Target, the hydrogenase expression/formation protein of Helicobacter suis: MCLAIPSKVIALKDNVAILETMGVQREASLDLMEEEVKVGDFVLLHIGFVVSKIDTADALESLKLYAQMIANMGDDA

Starting binder, a nanobody: QVQLVESGGGLVQAGGSLRLSCGASGTSIEDYLMGWYRQASGKQRELVASILDPDRIKYADSVKGRFTISRDNAKNTVYLQMNSLKPEDTAVYYCKATINEGGTLYRYWGQGTQVTVSS

Predicted complex (target, then binder):
């Protein structure tokens, strides 16, 4: 089961978003998006393309859960 | 090198239909985000439809319910079925292929095909 990890929009130009996920930046096309995307929004990717916008509260909750999973995996180190 | 060639444009009366084709060469388009754009005289180029896979398709509001984008990966071709055409659909239609490799987008455009809808 894959956990979908939200990406934060840090910049926009010409229907392309610059995203940040876990400290890594990447470009992603917004050509599949029906909703307007703004800097600060959170989005989900499929094979490097933006496919949905996620509510900020839901995104932060998902990132918190992911961080807890990682912390639990390394807590006995 | 990816090359895209559009075909199927022409003159059609309002209410009519046309089917545009975009043949790709130089790579398989399977993992590409494929799209159709159009540019009317004096206007900016606008997205008409895009498709990544059968579950991930977008249409511009102005064409929803009238246009259908599809792809045939075996033929390396993308189609745009345009029904119930209106004079405002008159434009040059461009095929676009986009791939994300290593976090960078690479984009390729066709030369365009003219669609003219007479009233």

The target site combines a largely hydrophobic patch (Leu32, His46, Ile47, Phe49, Val51), exposed strand backbone at Glu27, and a loop bearing the acidic Asp31 and Glu34. Numbering is sequential along each chain, with no antibody scheme, and all edits are to the binder. Structures and outcomes alike come from a prediction of the interface, not from measurement.

## Design 1

Leu105 in CDR3 lies against target Val16, Glu27, Ala28 and Ser29. What does L105D do?

Result: It is predicted to weaken binding, and the binder has no reliable placement. A charge probably suits the surface around target Val16 poorly.

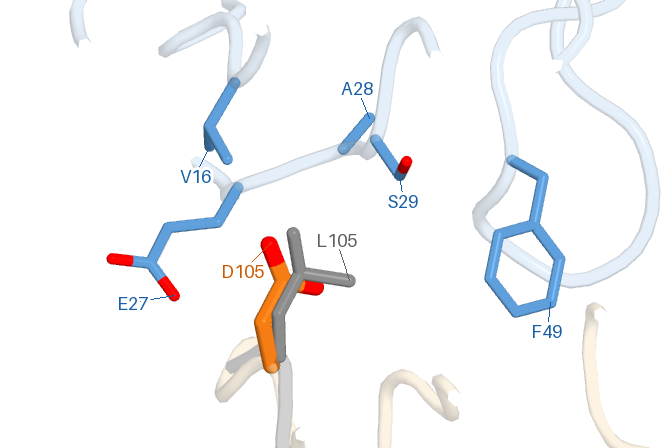
L105D, with the old side chain gray, the new one orange, and target residues including Val16 and Glu27 blue. Dashes in these pictures mark polar contacts in a single prediction; the description keeps to bonds found in a majority of the models.

## Design 2

Arg56 in CDR2 rests on target Leu32, His46 and Val51. How does the charge reversal R56E fare?

Result: The calculation disfavors it and leaves the complex uncertain. Glutamate may be a poor cover for this mostly nonpolar patch.

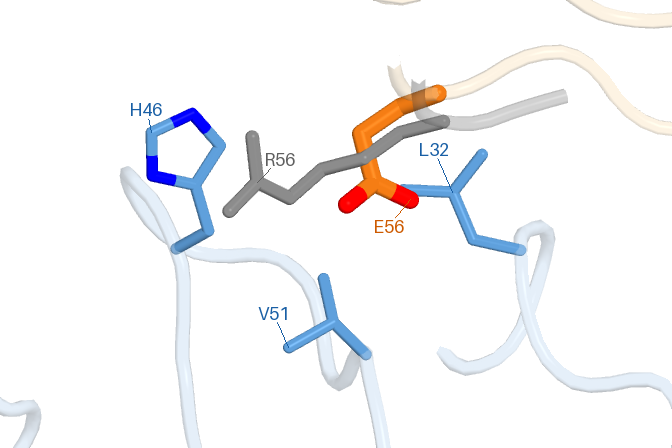
R56E beside target Leu32, His46 and Val51.

## Design 3

Lys58 in CDR2 runs along target Leu32, Met33 and Glu34, hydrogen-bonding to the Met33 backbone. Thr98 in CDR3 meets target Phe49. What follows from K58I with T98W?

Result: Predicted affinity is lower, with no dependable structure. Isoleucine cannot make lysine's hydrogen bond, though tryptophan's bulk could also be responsible.

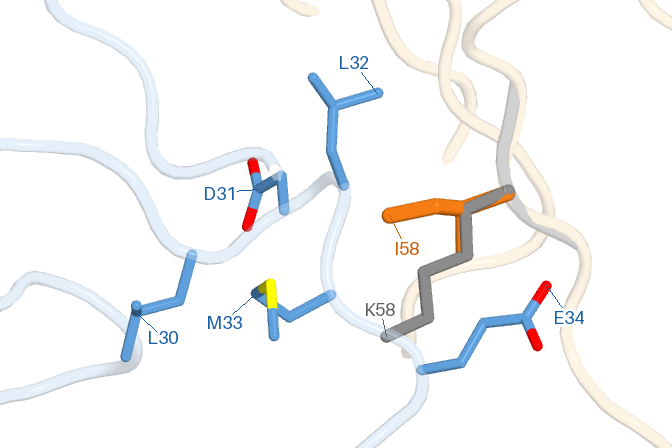
K58I beside target Leu32, Met33 and Glu34.

## Design 4

In CDR2, Ser50 hydrogen-bonds to the target Asp31 backbone, and Leu52 sits among target Leu32, His46, Ile47 and Phe49. How do S50Y and L52F fare together?

Result: The design ranks worse and docks uncertainly. Either ring may crowd the interface.

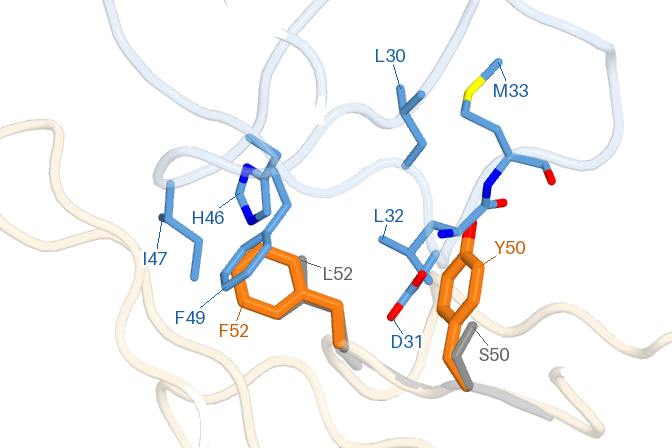
S50Y and L52F near target Asp31, Leu32 and Phe49.

## Design 5

Ile51 in CDR2 grazes target Leu32, while binder Leu105 covers the strand around target Glu27. What about I51F with L105H?

Result: The pair is disfavored, and its contacts are unresolved. Losing leucine's nonpolar packing is one possible cause.

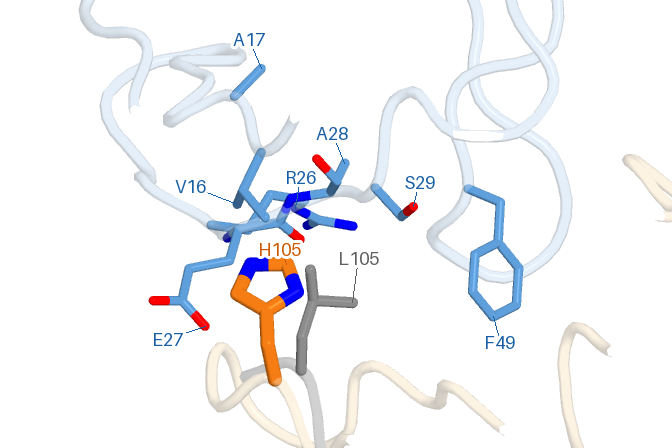
L105H beside target Val16, Glu27 and Ser29.

## Design 6

In CDR3, Ile99 brushes target Phe49, and Asn100 hydrogen-bonds to the backbone of target Glu27 and Gly48. What do I99L and N100G do?

Result: Modelled binding weakens, and no clear arrangement emerges. Glycine removes the bonding side chain and may loosen the loop, but its effect is not isolated.

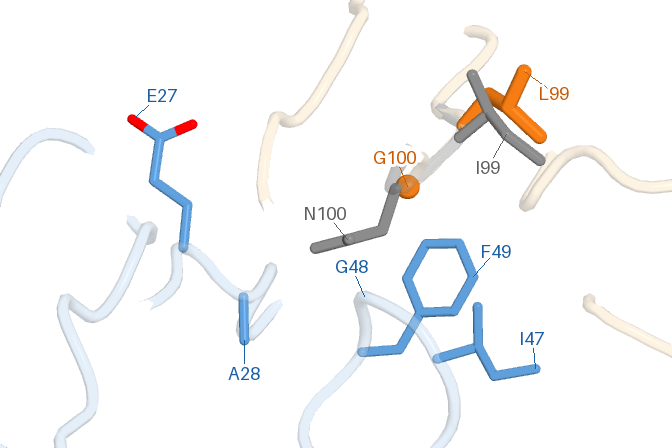
I99L and N100G near target Glu27, Gly48 and Phe49.

## Design 7

Leu33 in CDR1 contacts target Leu32 and Phe49, and binder Leu105 contacts target Val16 and the Glu27 strand. How does L33F with L105H compare?

Result: It ranks worse, without a trustworthy placement. L105H is shared with Design 5, which makes it a suspect without clearing either partner edit.

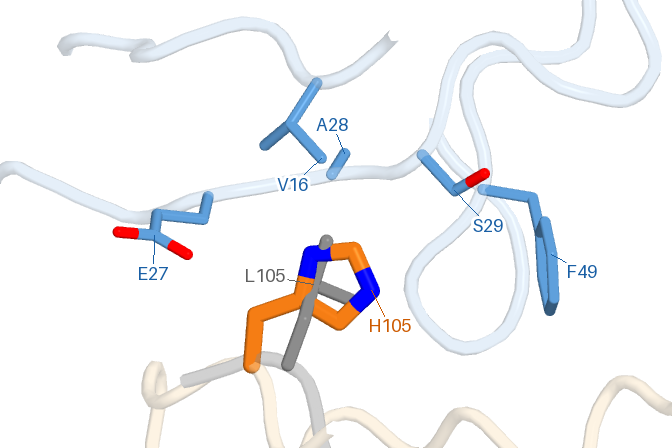
L105H near target Val16, Ala28 and Ser29.

## Design 8

Binder Lys58 lines the loop around target Met33, and Gly103 in CDR3 pairs backbone to backbone with target Glu27. What happens with K58W and G103R?

Result: Predicted affinity falls, and the geometry is unclear. Tryptophan may fit the loop poorly, or CDR3 may need glycine's flexibility.

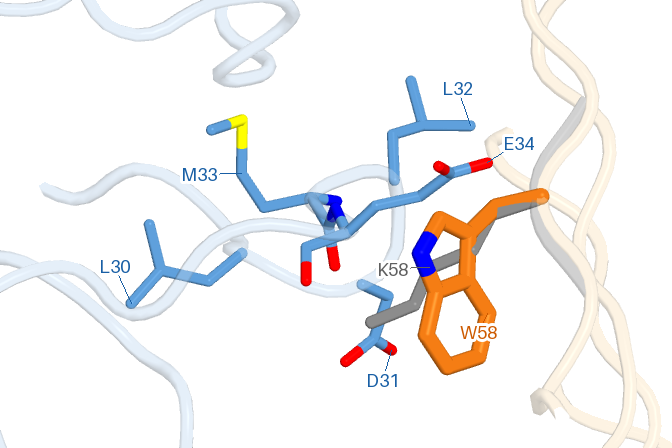
K58W beside target Leu32, Met33 and Glu34.

## Design 9

Binder Leu52 sits in the hydrophobic patch, while Ile99 only skims target Phe49. What is the effect of L52V with I99F?

Result: The calculation disfavors the pair and settles on no firm complex. Valine may be too short for the patch, or phenylalanine may disturb CDR3.

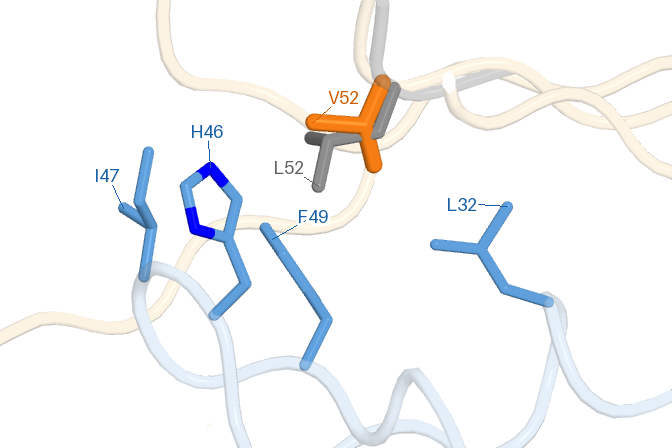
L52V among target Leu32, His46, Ile47 and Phe49.

## Design 10

Pro54 in CDR2 has no consistent target contact, and binder Lys58 bonds to the target Met33 backbone. How do P54E and K58R fare?

Result: They are predicted to strengthen binding and become part of the baseline. Arg58 keeps lysine's packing and hydrogen bond, while Glu54 finds no lasting partner. Arginine's broader hydrogen-bonding group may help, but the contacts do not explain the gain.

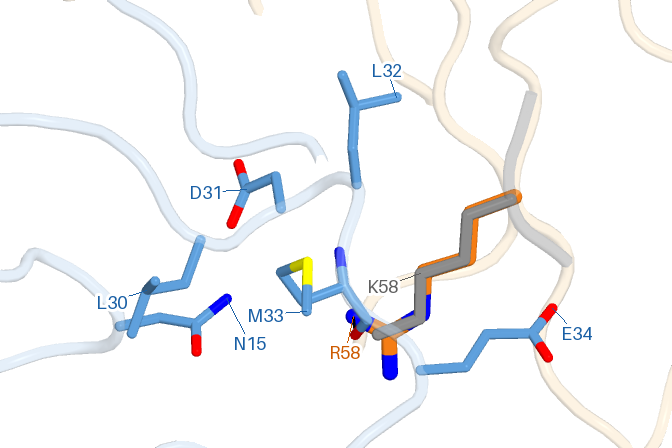
K58R beside target Asp31, Leu32, Met33 and Glu34.

## Design 11

In CDR3, Ile99 lightly touches target Phe49, as Arg107 does target Val16. What do I99Y and R107Q change?

Result: The ranking is about level, so the baseline stays. Both contacts remain marginal, which may explain the tolerance.

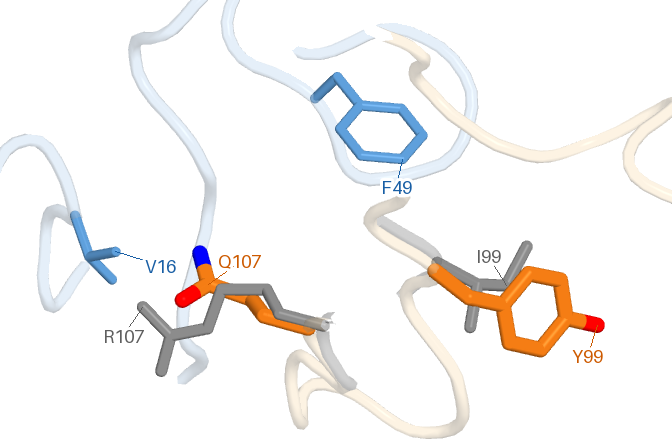
I99Y and R107Q with target Phe49 and Val16.

## Design 12

In CDR2, Asp53 just reaches target His46, and Tyr59 just reaches target Glu34. What comes of D53K with Y59V?

Result: Predicted affinity is lower than the baseline's, and the docking is unreliable. Such faint original contacts offer no clear explanation.

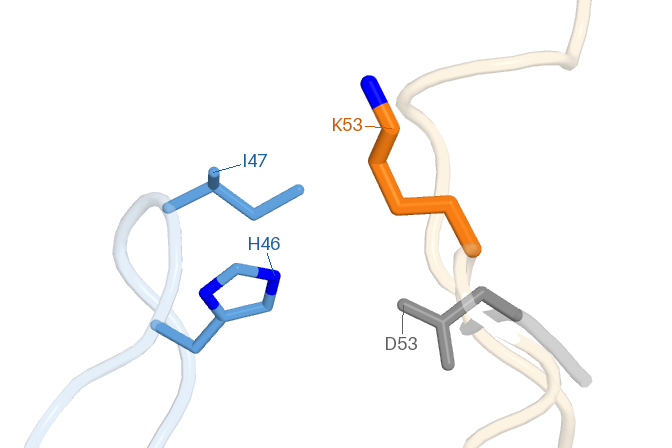
D53K near target His46 and Ile47.

## Design 13

Binder Arg107 sits at the fringe, by target Val16. What does R107E do alone?

Result: Predicted binding is essentially unchanged, and the edit is not kept. Glu107 makes no persistent contact, suggesting that charge here matters little in this baseline.

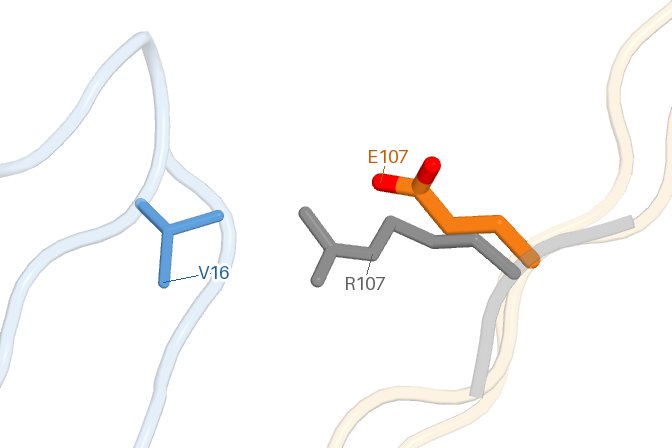
R107E with target Val16.

## Design 14

Binder Ser50 hydrogen-bonds to the target Asp31 backbone. What does adding a methyl group through S50T do?

Result: The design ranks far better and becomes the baseline. Thr50 keeps the bond and now packs against target Asp31, as does framework Leu47. The methyl plausibly fills a small gap while leaving the hydroxyl in place.

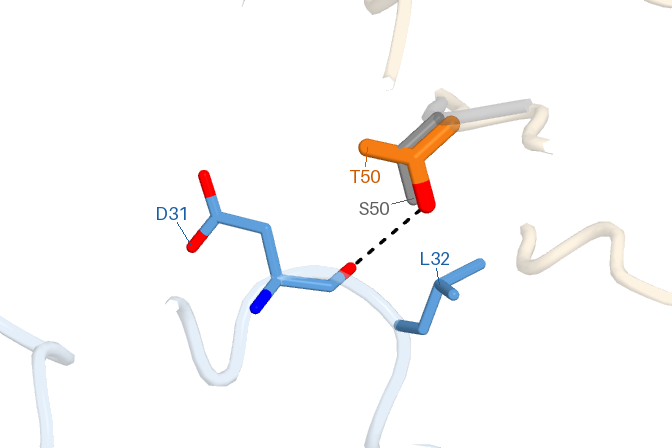
S50T beside target Asp31 and Leu32.

## Design 15

Binder Arg56 covers target Leu32, His46 and Val51, and binder Thr98 touches target Phe49. How do R56H and T98D fare?

Result: Predicted affinity is higher, and both join the baseline. His56 and Asp98 retain those contacts, although Asp98 lies near the like-charged target Asp31.

Binder Arg107 gains a salt bridge to target Asp31, and target His46 gains packing from binder Leu52 and a hydrogen bond from binder Asp53. Binder Asn100 loses its bond to target Gly48, and Leu105 its contact with target Ala28. This rearrangement may outweigh the repulsion, but neither edit can be credited alone.

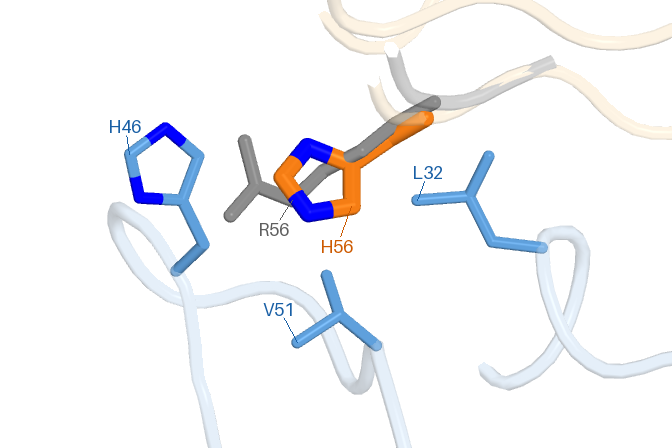
R56H beside target Leu32, His46 and Val51.

## Design 16

In CDR1, the binder's own Asp31 leans on target Ile47, while Met34 has no regular target contact. What about D31N with M34L?

Result: The design ranks about the same, and the baseline stands. Asn31 still meets target Ile47, and Leu34 stays out of steady contact. Binder Thr50 loses its bond and packing with target Asp31, so those contacts may not fully explain the S50T gain.

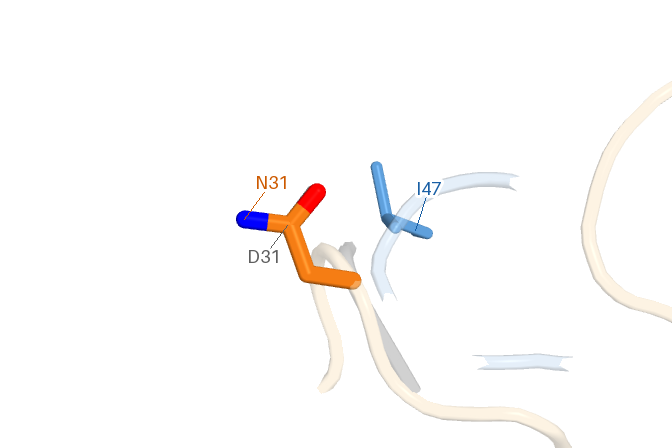
Binder edit D31N beside target Ile47.

## What the target wants

The best design is Design 15, which carries S50T, P54E, R56H, K58R and T98D and ranks far better than the start.

Its sequence: QVQLVESGGGLVQAGGSLRLSCGASGTSIEDYLMGWYRQASGKQRELVATILDEDHIRYADSVKGRFTISRDNAKNTVYLQMNSLKPEDTAVYYCKADINEGGTLYRYWGQGTQVTVSS

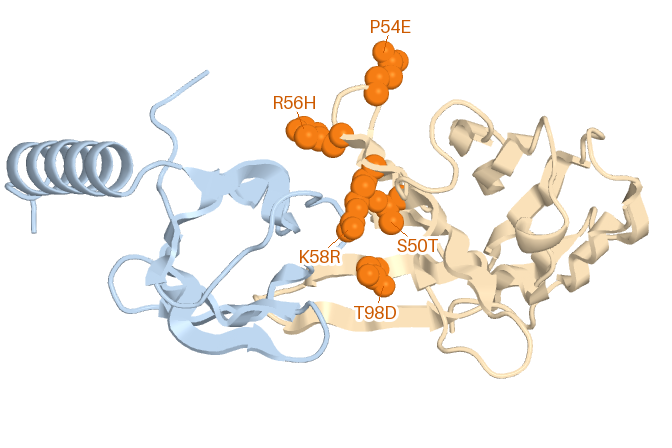
The final complex, with the target pale blue, the binder pale orange and side chains changed from the start as orange spheres.

The predictions favor a small hydroxyl-bearing residue at binder position 50, where threonine gives the only gain traced to one edit. Around it, binder Tyr37, Leu47, Lys96 and Arg107 meet target Asp31 with a hydrogen bond, packing and positive charges. A long hydrogen-bond donor at 58 reaches the same loop's backbone, and binder Lys64 pairs with target Glu34.

On the hydrophobic patch, the favored binder has leucines at 33 and 52 and histidine at 56. In CDR3, Asn100, Gly103 and Leu105 hydrogen-bond to target Glu27, with the leucine also covering target Val16.

The calculations argue against acidic residues at binder positions 56 and 105. Less certainly, because the edits come in pairs, they disfavor aromatic rings at 33, 50, 52, 58, 98 and 105, isoleucine at 58, shorter side chains at 52 and 100, and arginine at 103.